Designing a minibinder against a staphylococcal acyl-CoA thioesterase

A tyrosine stands out from one strand of the target, a Staphylococcus acyl-CoA thioesterase, and an 87-residue minibinder meets it with both a strand and a helix. Structures and outcomes here are computed, not measured.

Target: IAAITAMKHSNAQVVTASIDSVDFLKPIKTGDIVSYEAMVSYAGTSSMEVCVQITIEDVLKNERHLAALSFLTFVALDNEGKPLNVPQVYPESKTENWFHETALARVKRRKERRQESKETIEFLASVQHIE

Starting binder: RPRRRSRLRLEVVVDEDSDEEEVLLLILLLAVAVAYLALNGDEDEDVEIVLYPSSKEDVEEAFERFIKENDSFLSFEELLELMRRSS

A model of the two together, with the target as the first chain:
């Protein structure tokens, strides 16, 4: 459905490939001011890693606290469903540079996790006739 | 002054305690929006969406307004459906 919608009005679409991690560090309570900041932390050939930072502002103490952190991977496809090249990202801030420089390790870990899951699925299929 | 990045910021004043499902939903919405901008944006200017006092419904409205400004066909509900099918 999303692919058909994008095909009618755009040269490109973005498809969620995975929600790689979500770390909930602190609860969000009534009265909190919550800031969500999302950025593209890494661009591969046709994929993008997005980092979402969630911070809580304690106005009375003038303090900010990290409440959650998440990384997601998206794939860009053209109208025919083929991989589309993603524009390069150029980090500028210290935080942007740190996320960009560490992204390759995150990608490697995700590939390793996927391979482990694939092996488990293959084992279960061989024993339990699950496909 | 060209800058090459895609970044979104959203501020919400919470009027009820949030659970993990609500936070996850907002994470997904913002992530899809920023990924779409990175792919379809004309310039690499920072985009900041600031909501003063907001609810979940106000966040949804701001998100849909942002998508419309960037000539997107994905509504808030369509993005949610895509995410559900992708997970």
């Amino acid at each position: 459905i999303a692919a058909i919608t994008a095909m009618k009005h755009s040269n490109a679409q973005v498809v969620t490939a995975s929600i790689d991690s979500v770390d909930f560090l602190k609860p969000i309570k009534t009265g909190d001011i919550v800031s969500y900041e999302a950025m593209v932390s890494y661009a591969g050939t046709s994929s993008m890693e997005v980092c979402v930072q969630i911070t809580i502002e304690d106005v009375l103490k003038n303090e900010r606290h990290l409440a959650a952190l998440s990384f997601l991977t998206f794939v860009a496809l053209d109208n025919e469903g083929k991989p589309l090249n993603v524009p390069q990202v150029y980090p500028e801030s210290k935080t942007e540079n740190w996320f960009h420089e560490t992204a390759l390790a995150r990608v490697k870990r995700r590939k390793e996790r996927r391979q482990e899951s694939k092996e488990t699925i293959e084992f279960l299929a061989s024993v339990q006739h699950i496909e | 002054r060209p800058r090459r990045r895609s970044r979104l910021r959203l501020e919400v004043v919470v009027d009820e305690d949030s659970d993990e499902e609500e936070v996850l939903l907002l994470i997904l919405l913002l992530a899809v929006a920023v990924a779409y901008l990175a792919l379809n944006g004309d310039e690499d200017e920072d985009v900041e969406i600031v909501l003063y006092p907001s609810s979940k419904e106000d966040v949804e409205e701001a998100f849909e307004r942002f998508i419309k400004e960037n000539d997107s066909f994905l509504s808030f509900e369509e993005l949610l459906e895509l995410m559900r099918r992708s997970s």

The binder's first strand pairs with the target's strand around Tyr36, while its first helix covers the neighbouring greasy sheet. All mutations are in the binder, and each candidate is built from the current lead and compared with it.

1. Helix residue Leu30 rests on target Tyr36, and Ala31 on target Val50, Leu72 and Phe74. Should we expect L30F + A31M to leave binding intact, or change it? Result: change it, for the worse, the prediction says. No reliable bound arrangement emerges, perhaps because the larger side chains crowd the sheet. The starting design remains the lead.

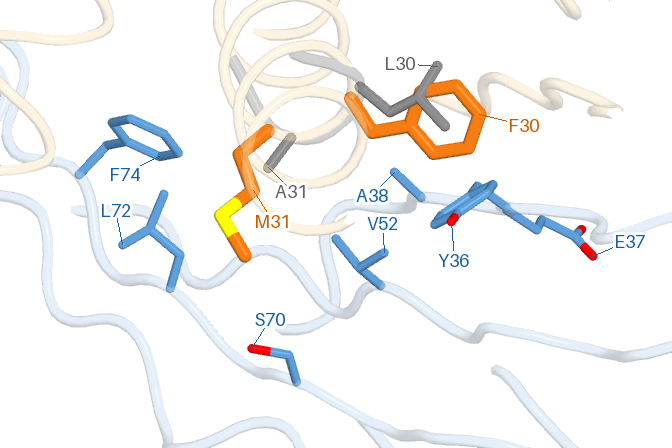
L30F + A31M near target Tyr36 and Phe74, with old side chains gray, new ones orange and target residues blue. Throughout, dashed lines are the polar contacts of just the one model drawn; some don't hold up in repeat predictions, and the text doesn't count them.

2. Leu30 still touches target Tyr36, and Val32 meets target Phe74. Is L30T + V32N a downgrade? Result: no, a predicted upgrade, and both mutations are kept. Thr30 only grazes target Tyr36 and Ala38, Asn32 stays against Phe74, and binder Ile27 gains target Val22 and Tyr36. Less bulk at position 30 may let the helix settle.

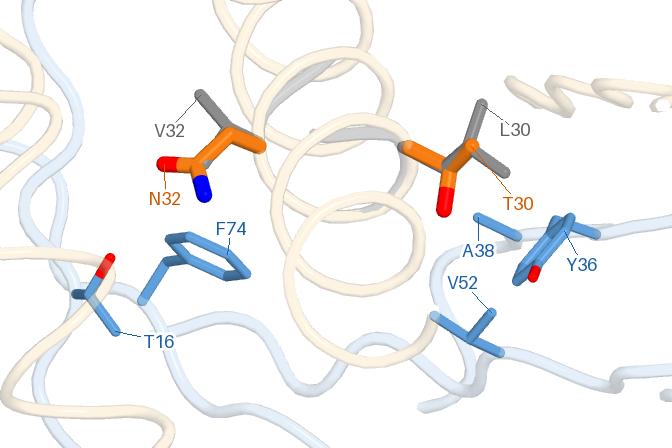
L30T + V32N near target Tyr36, Ala38 and Phe74.

3. Binder Val14, on the strand, touches target Thr30 and makes backbone hydrogen bonds to target Gly31 and Asp32; helix residue Glu20 has no consistent partner. With V14A + E20K, does the binder hold on any differently? Result: yes, it is predicted to hold better, and both carry forward. Ala14 keeps the backbone bonds, while Lys20 lies against target Phe24. Lysine's long chain may suit that ring, though either mutation could be responsible.

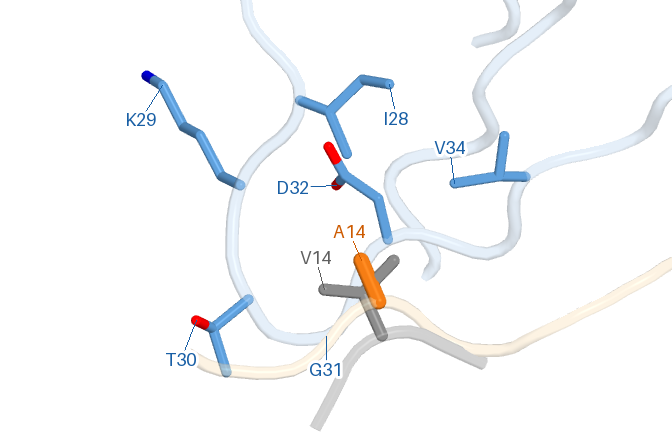
V14A beside target Thr30, Gly31 and Asp32.

4. Strand residue Val12 pairs with target Val34, and helix residue Ala38 hardly reaches target Val40, Met48 and Pro87. What happens to binding with V12F + A38M? Result: it is expected to rise, giving a new lead. Phe12 adds packing against target Val34 and Tyr36. Met38 now presses on the residues alanine grazed, plus target Val89, and the binder's N-terminus gains backbone bonds to target Gln88. Both mutations plausibly fill empty hydrophobic space.

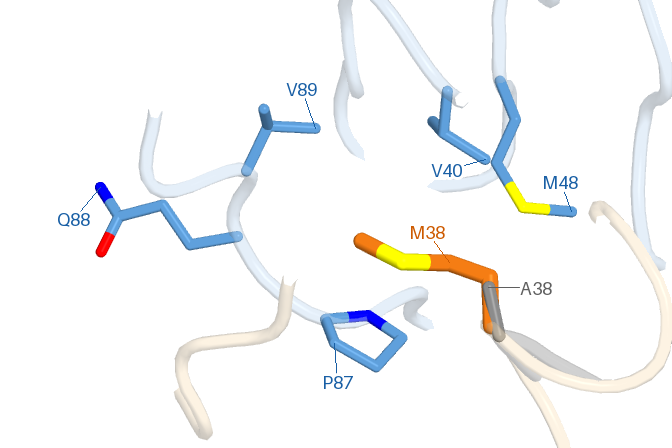
A38M among target Val40, Met48, Pro87 and Val89.

5. Strand residues Ser6 and Leu8 pair with target Val40 and Ala38, while helix residue Leu39 touches target Ala76 and Val86. Should S6A + L8F + L39V change binding? Result: yes, for the better, as modelled, and all three are kept. Ala6 loses its backbone bond, Phe8 retains its own, and Val39 nestles against target Val14, Met48 and Ala76. The shorter valine may fit this hollow better, but its contribution is not isolated.

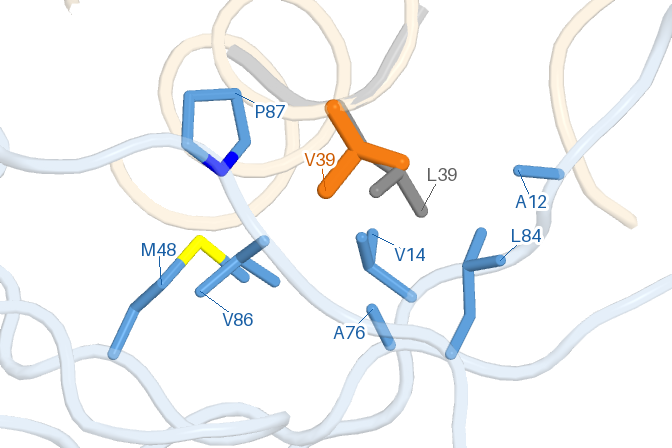
L39V near target Val14, Met48 and Ala76.

6. In the helix, Leu25 has no lasting target contact, and the binder's own Tyr36 brushes target Asn11, Ala12 and Val14. Is L25I + Y36H a step down? Result: no, a lateral move in the prediction, so the lead stands. Ile25 finds no partner either, and His36 remains peripheral, which probably explains the indifference.

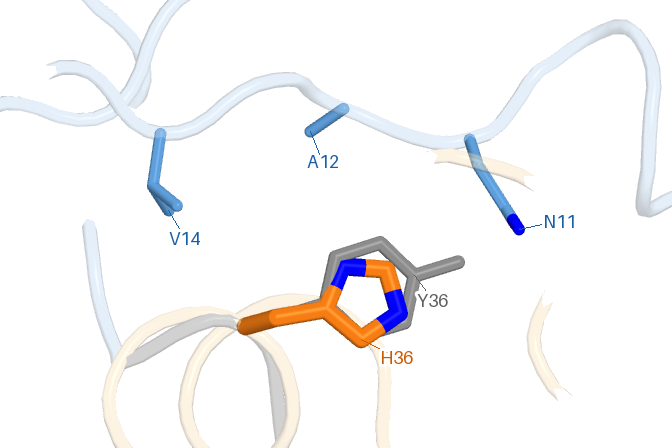
Y36H near target Asn11, Ala12 and Val14.

7. Helix residue Leu26 leans on target Tyr36, while Thr30 skims target Tyr36, Ala38 and Val52. Does L26I + T30F alter the binder's grip? Result: yes, the predicted grip is far weaker, and the pair is dropped. Both new residues touch Tyr36, but distant polar contacts from binder Arg1 and Asp17 disappear. Phenylalanine at 30 has now featured in two setbacks, suggesting crowding, though it was never tried alone.

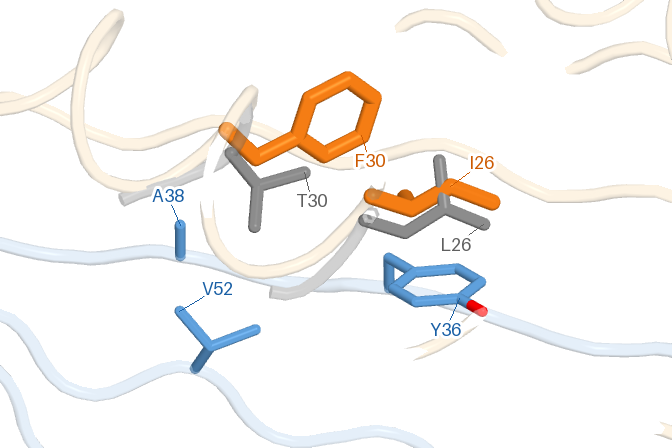
L26I + T30F around target Tyr36, Ala38 and Val52.

8. At the N-terminus, Arg1 hydrogen-bonds to the backbone of target Gly44 and Val86, and Arg3 lies on target Tyr90. What does R1Q + R3Y do to binding? Result: computed binding stays put, as does the lead. Gln1 loses those bonds, while Tyr3 touches target Gln88 and Tyr90. The changes may offset each other, or these side chains may matter little.

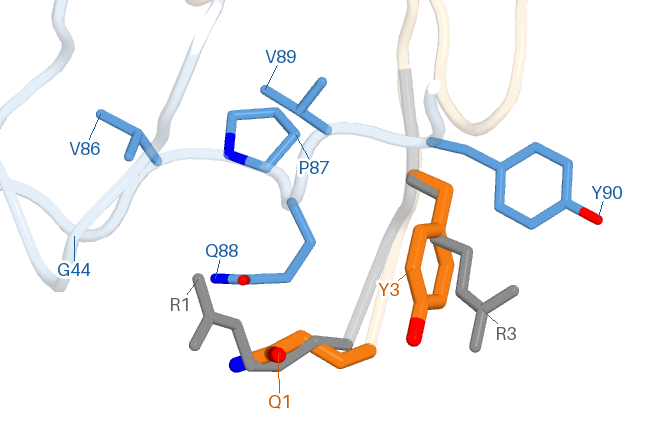
R1Q + R3Y near target Gly44, Val86, Gln88 and Tyr90.

9. Helix residue Leu28 touches target Ile19, Ala31 faces target Val50, Leu72 and Phe74, and loop residue Phe73 meets target Gln13 and Val14. Should we expect binding to stay intact with L28F + A31I + F73Y? Result: no, it is predicted to be much worse, so none is kept. Phe28 and Tyr73 lose their predecessors' packing, while Ile31 additionally reaches target Val52. As with methionine earlier, bulk at 31 may prop the helix away, although the other losses could also explain it.

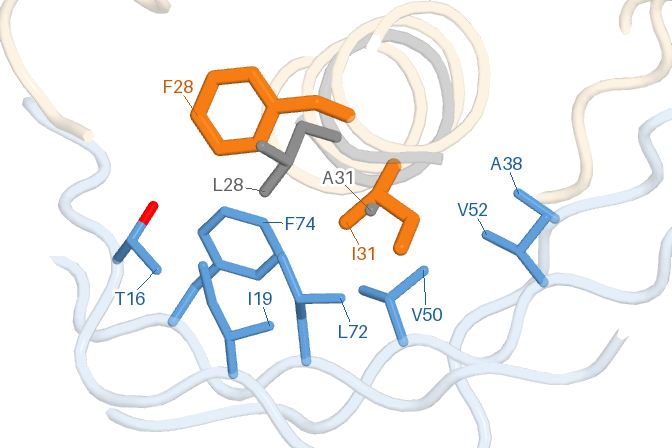
L28F + A31I near target Ile19, Val50, Leu72 and Phe74.

10. Loop residue Asp17 forms a salt bridge with target Lys29 and hydrogen bonds with target Thr30; Asn32 sits on target Phe74. Is D17P + N32K a downgrade? Result: no, a predicted sideways step that leaves the lead in place. Pro17 gives up those polar links, while Lys32 keeps Phe74 and bonds to the backbone of target Val14. Exposed polar links may be worth little because water competes for them.

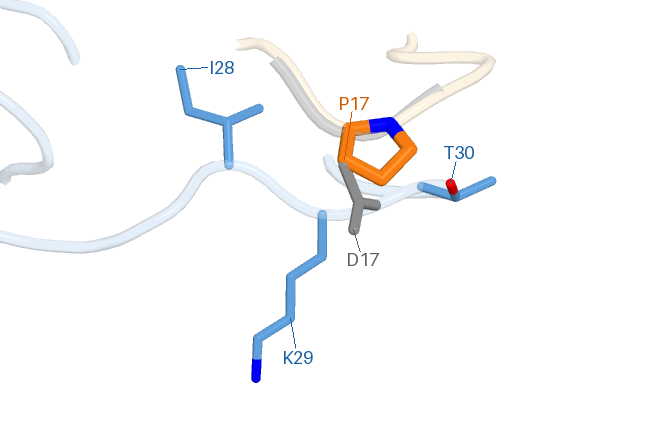
D17P beside target Ile28, Lys29 and Thr30.

11. Asp17 and Asn32 have those same partners, and Met38 sits among target Val40, Met48, Pro87 and Val89. With D17P + N32R + M38Q, is the hold any different? Result: not really, according to the model, and the lead is unchanged. Pro17 again makes little contact, and Arg32 keeps target Phe74. Gln38 still meets Val40 and Met48 and bonds to Pro87's backbone, so reach may matter more here than greasiness.

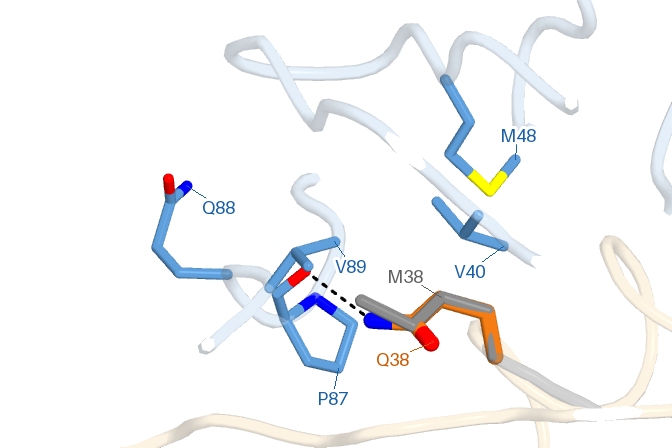
M38Q near target Val40, Met48 and Pro87.

12. Arg1 bonds to target Gly44 and Val86, and strand residue Arg9 lies against target Glu37. What happens to binding with R1E + R9D? Result: it likely stays level in this prediction, so the lead continues. Glu1 loses those bonds and Asp9 puts a like charge beside Glu37. The contacts do not explain why this costs nothing evident.

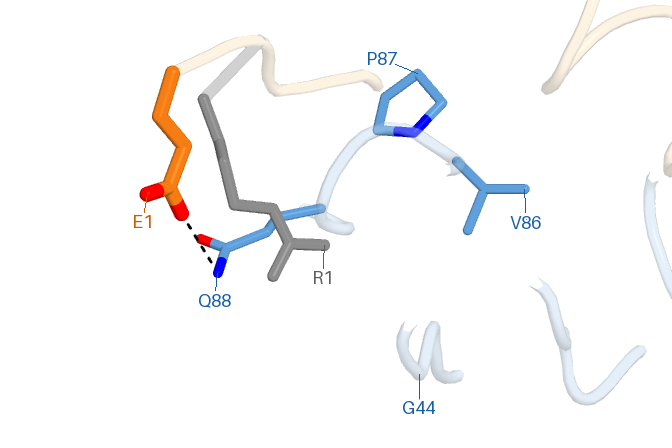
R1E near target Gly44, Val86 and Gln88.

13. Loop residue Ser18 touches target Ile28 and bonds to it through the backbone; Leu26 meets target Tyr36. Should S18I + L26V leave binding intact? Result: yes, intact by prediction, and the lead stays. These contacts all persist, presumably because the backbone bond needs no particular side chain and valine still reaches the ring.

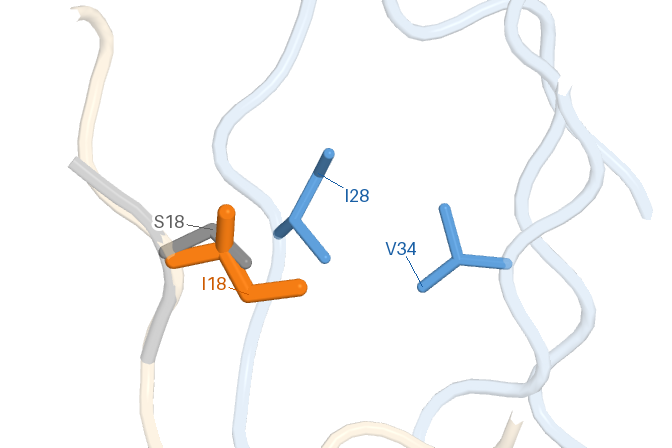
S18I beside target Ile28 and Val34.

14. Lys20 lies on target Phe24, and the binder's Val34, in the helix, touches target Ala38, Met39, Val40 and Val50. Does K20R + V34A fall below the lead? Result: no, it is modelled as roughly equal and is not adopted. Arg20 keeps Phe24, while Ala34 retains only Ala38. Valine's extra packing appears dispensable.

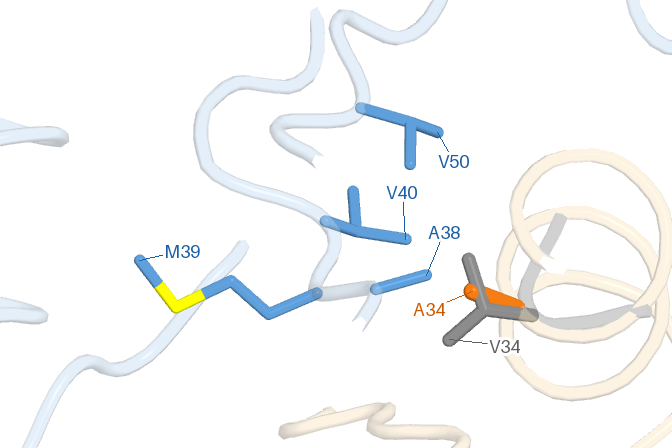
V34A near target Ala38, Met39, Val40 and Val50.

15. Lys20 and Asn32 touch target Phe24 and Phe74 respectively, while Phe63, in the second helix, has no regular target partner. Does K20R + N32I + F63L change the grip? Result: the predicted grip is much as before, so the lead holds. Arg20 and Ile32 keep their aromatic partners, and Leu63 gains none. Position 32 seems to accept polar and greasy side chains alike.

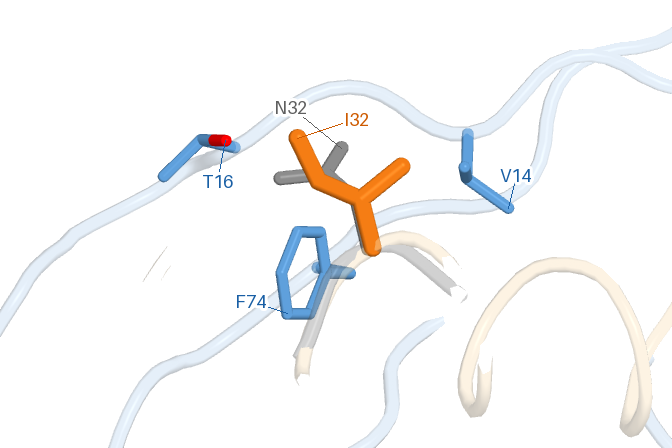
N32I near target Val14, Thr16 and Phe74.

16. Helix residue Ile27 nestles among target Tyr36, Val52, Ile54, Ser70 and Leu72, and binder Val34 lies over target Ala38, Met39, Val40 and Val50. What becomes of binding with I27K + V34W? Result: it is expected to fall sharply, and both are discarded. No trustworthy complex is predicted. Burying a charge in a greasy pocket, or forcing tryptophan into a tight space, could each account for that.

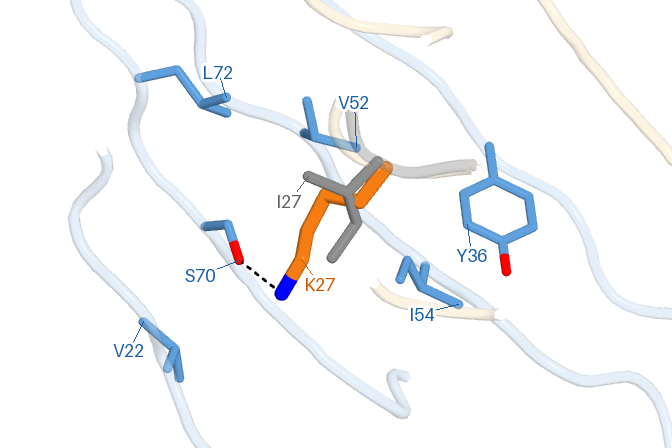
I27K among target Tyr36, Val52, Ile54 and Leu72.

17. Strand residue Arg7 forms a salt bridge with target Glu96, Arg9 touches target Glu37, and Leu26 meets target Tyr36. Should we expect R7K + R9L + L26V to change binding? Result: no, predicted binding is about the same, and the lead is retained. Lys7 bridges both glutamates, while Leu9 and Val26 keep their partners. Either positive side chain seems to serve at 7.

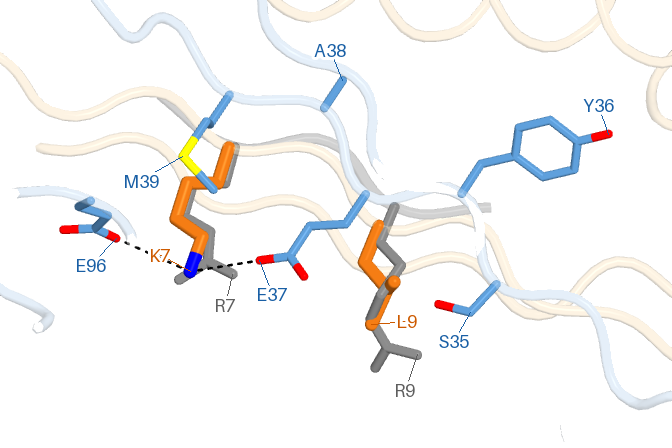
R7K + R9L near target Glu37 and Glu96.

The best design overall is candidate 5, carrying S6A + L8F + V12F + V14A + E20K + L30T + V32N + A38M + L39V. It is predicted to bind far better than the start, with a confidently modelled interface.

Final binder: RPRRRARFRLEFVADEDSDKEEVLLLILLTANAVAYLMVNGDEDEDVEIVLYPSSKEDVEEAFERFIKENDSFLSFEELLELMRRSS

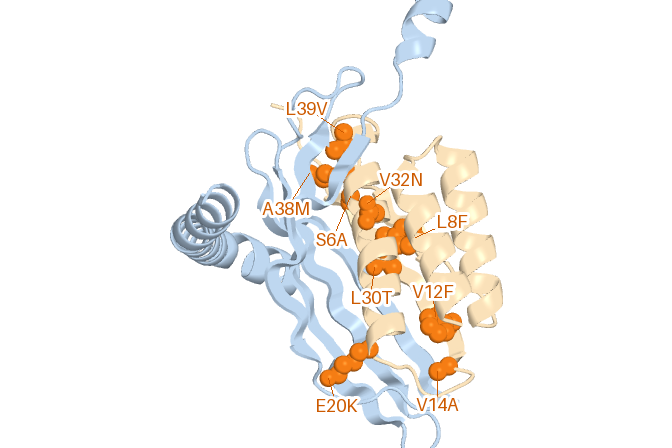
The final complex, with the target pale blue, the binder pale orange and side chains that differ from the start as orange spheres.

The predictions favor a binder strand whose positions 8, 10, 12 and 14 pair with the target's backbone from Ala38 to Gly31, with an aromatic at 12 against target Tyr36. Along the helix, they favor hydrophobic Ile27 in its pocket, small residues at 30, 31 and 34, a long side chain at 38 and compact valine at 39. Lysine or arginine suits position 20, beside target Phe24, and position 7, near target Glu96. Positions 1, 9, 17, 18 and 32 appear forgiving. The things to avoid, though each was tried only alongside other mutations, are bulk at 30, 31 or 34 and a charge at 27.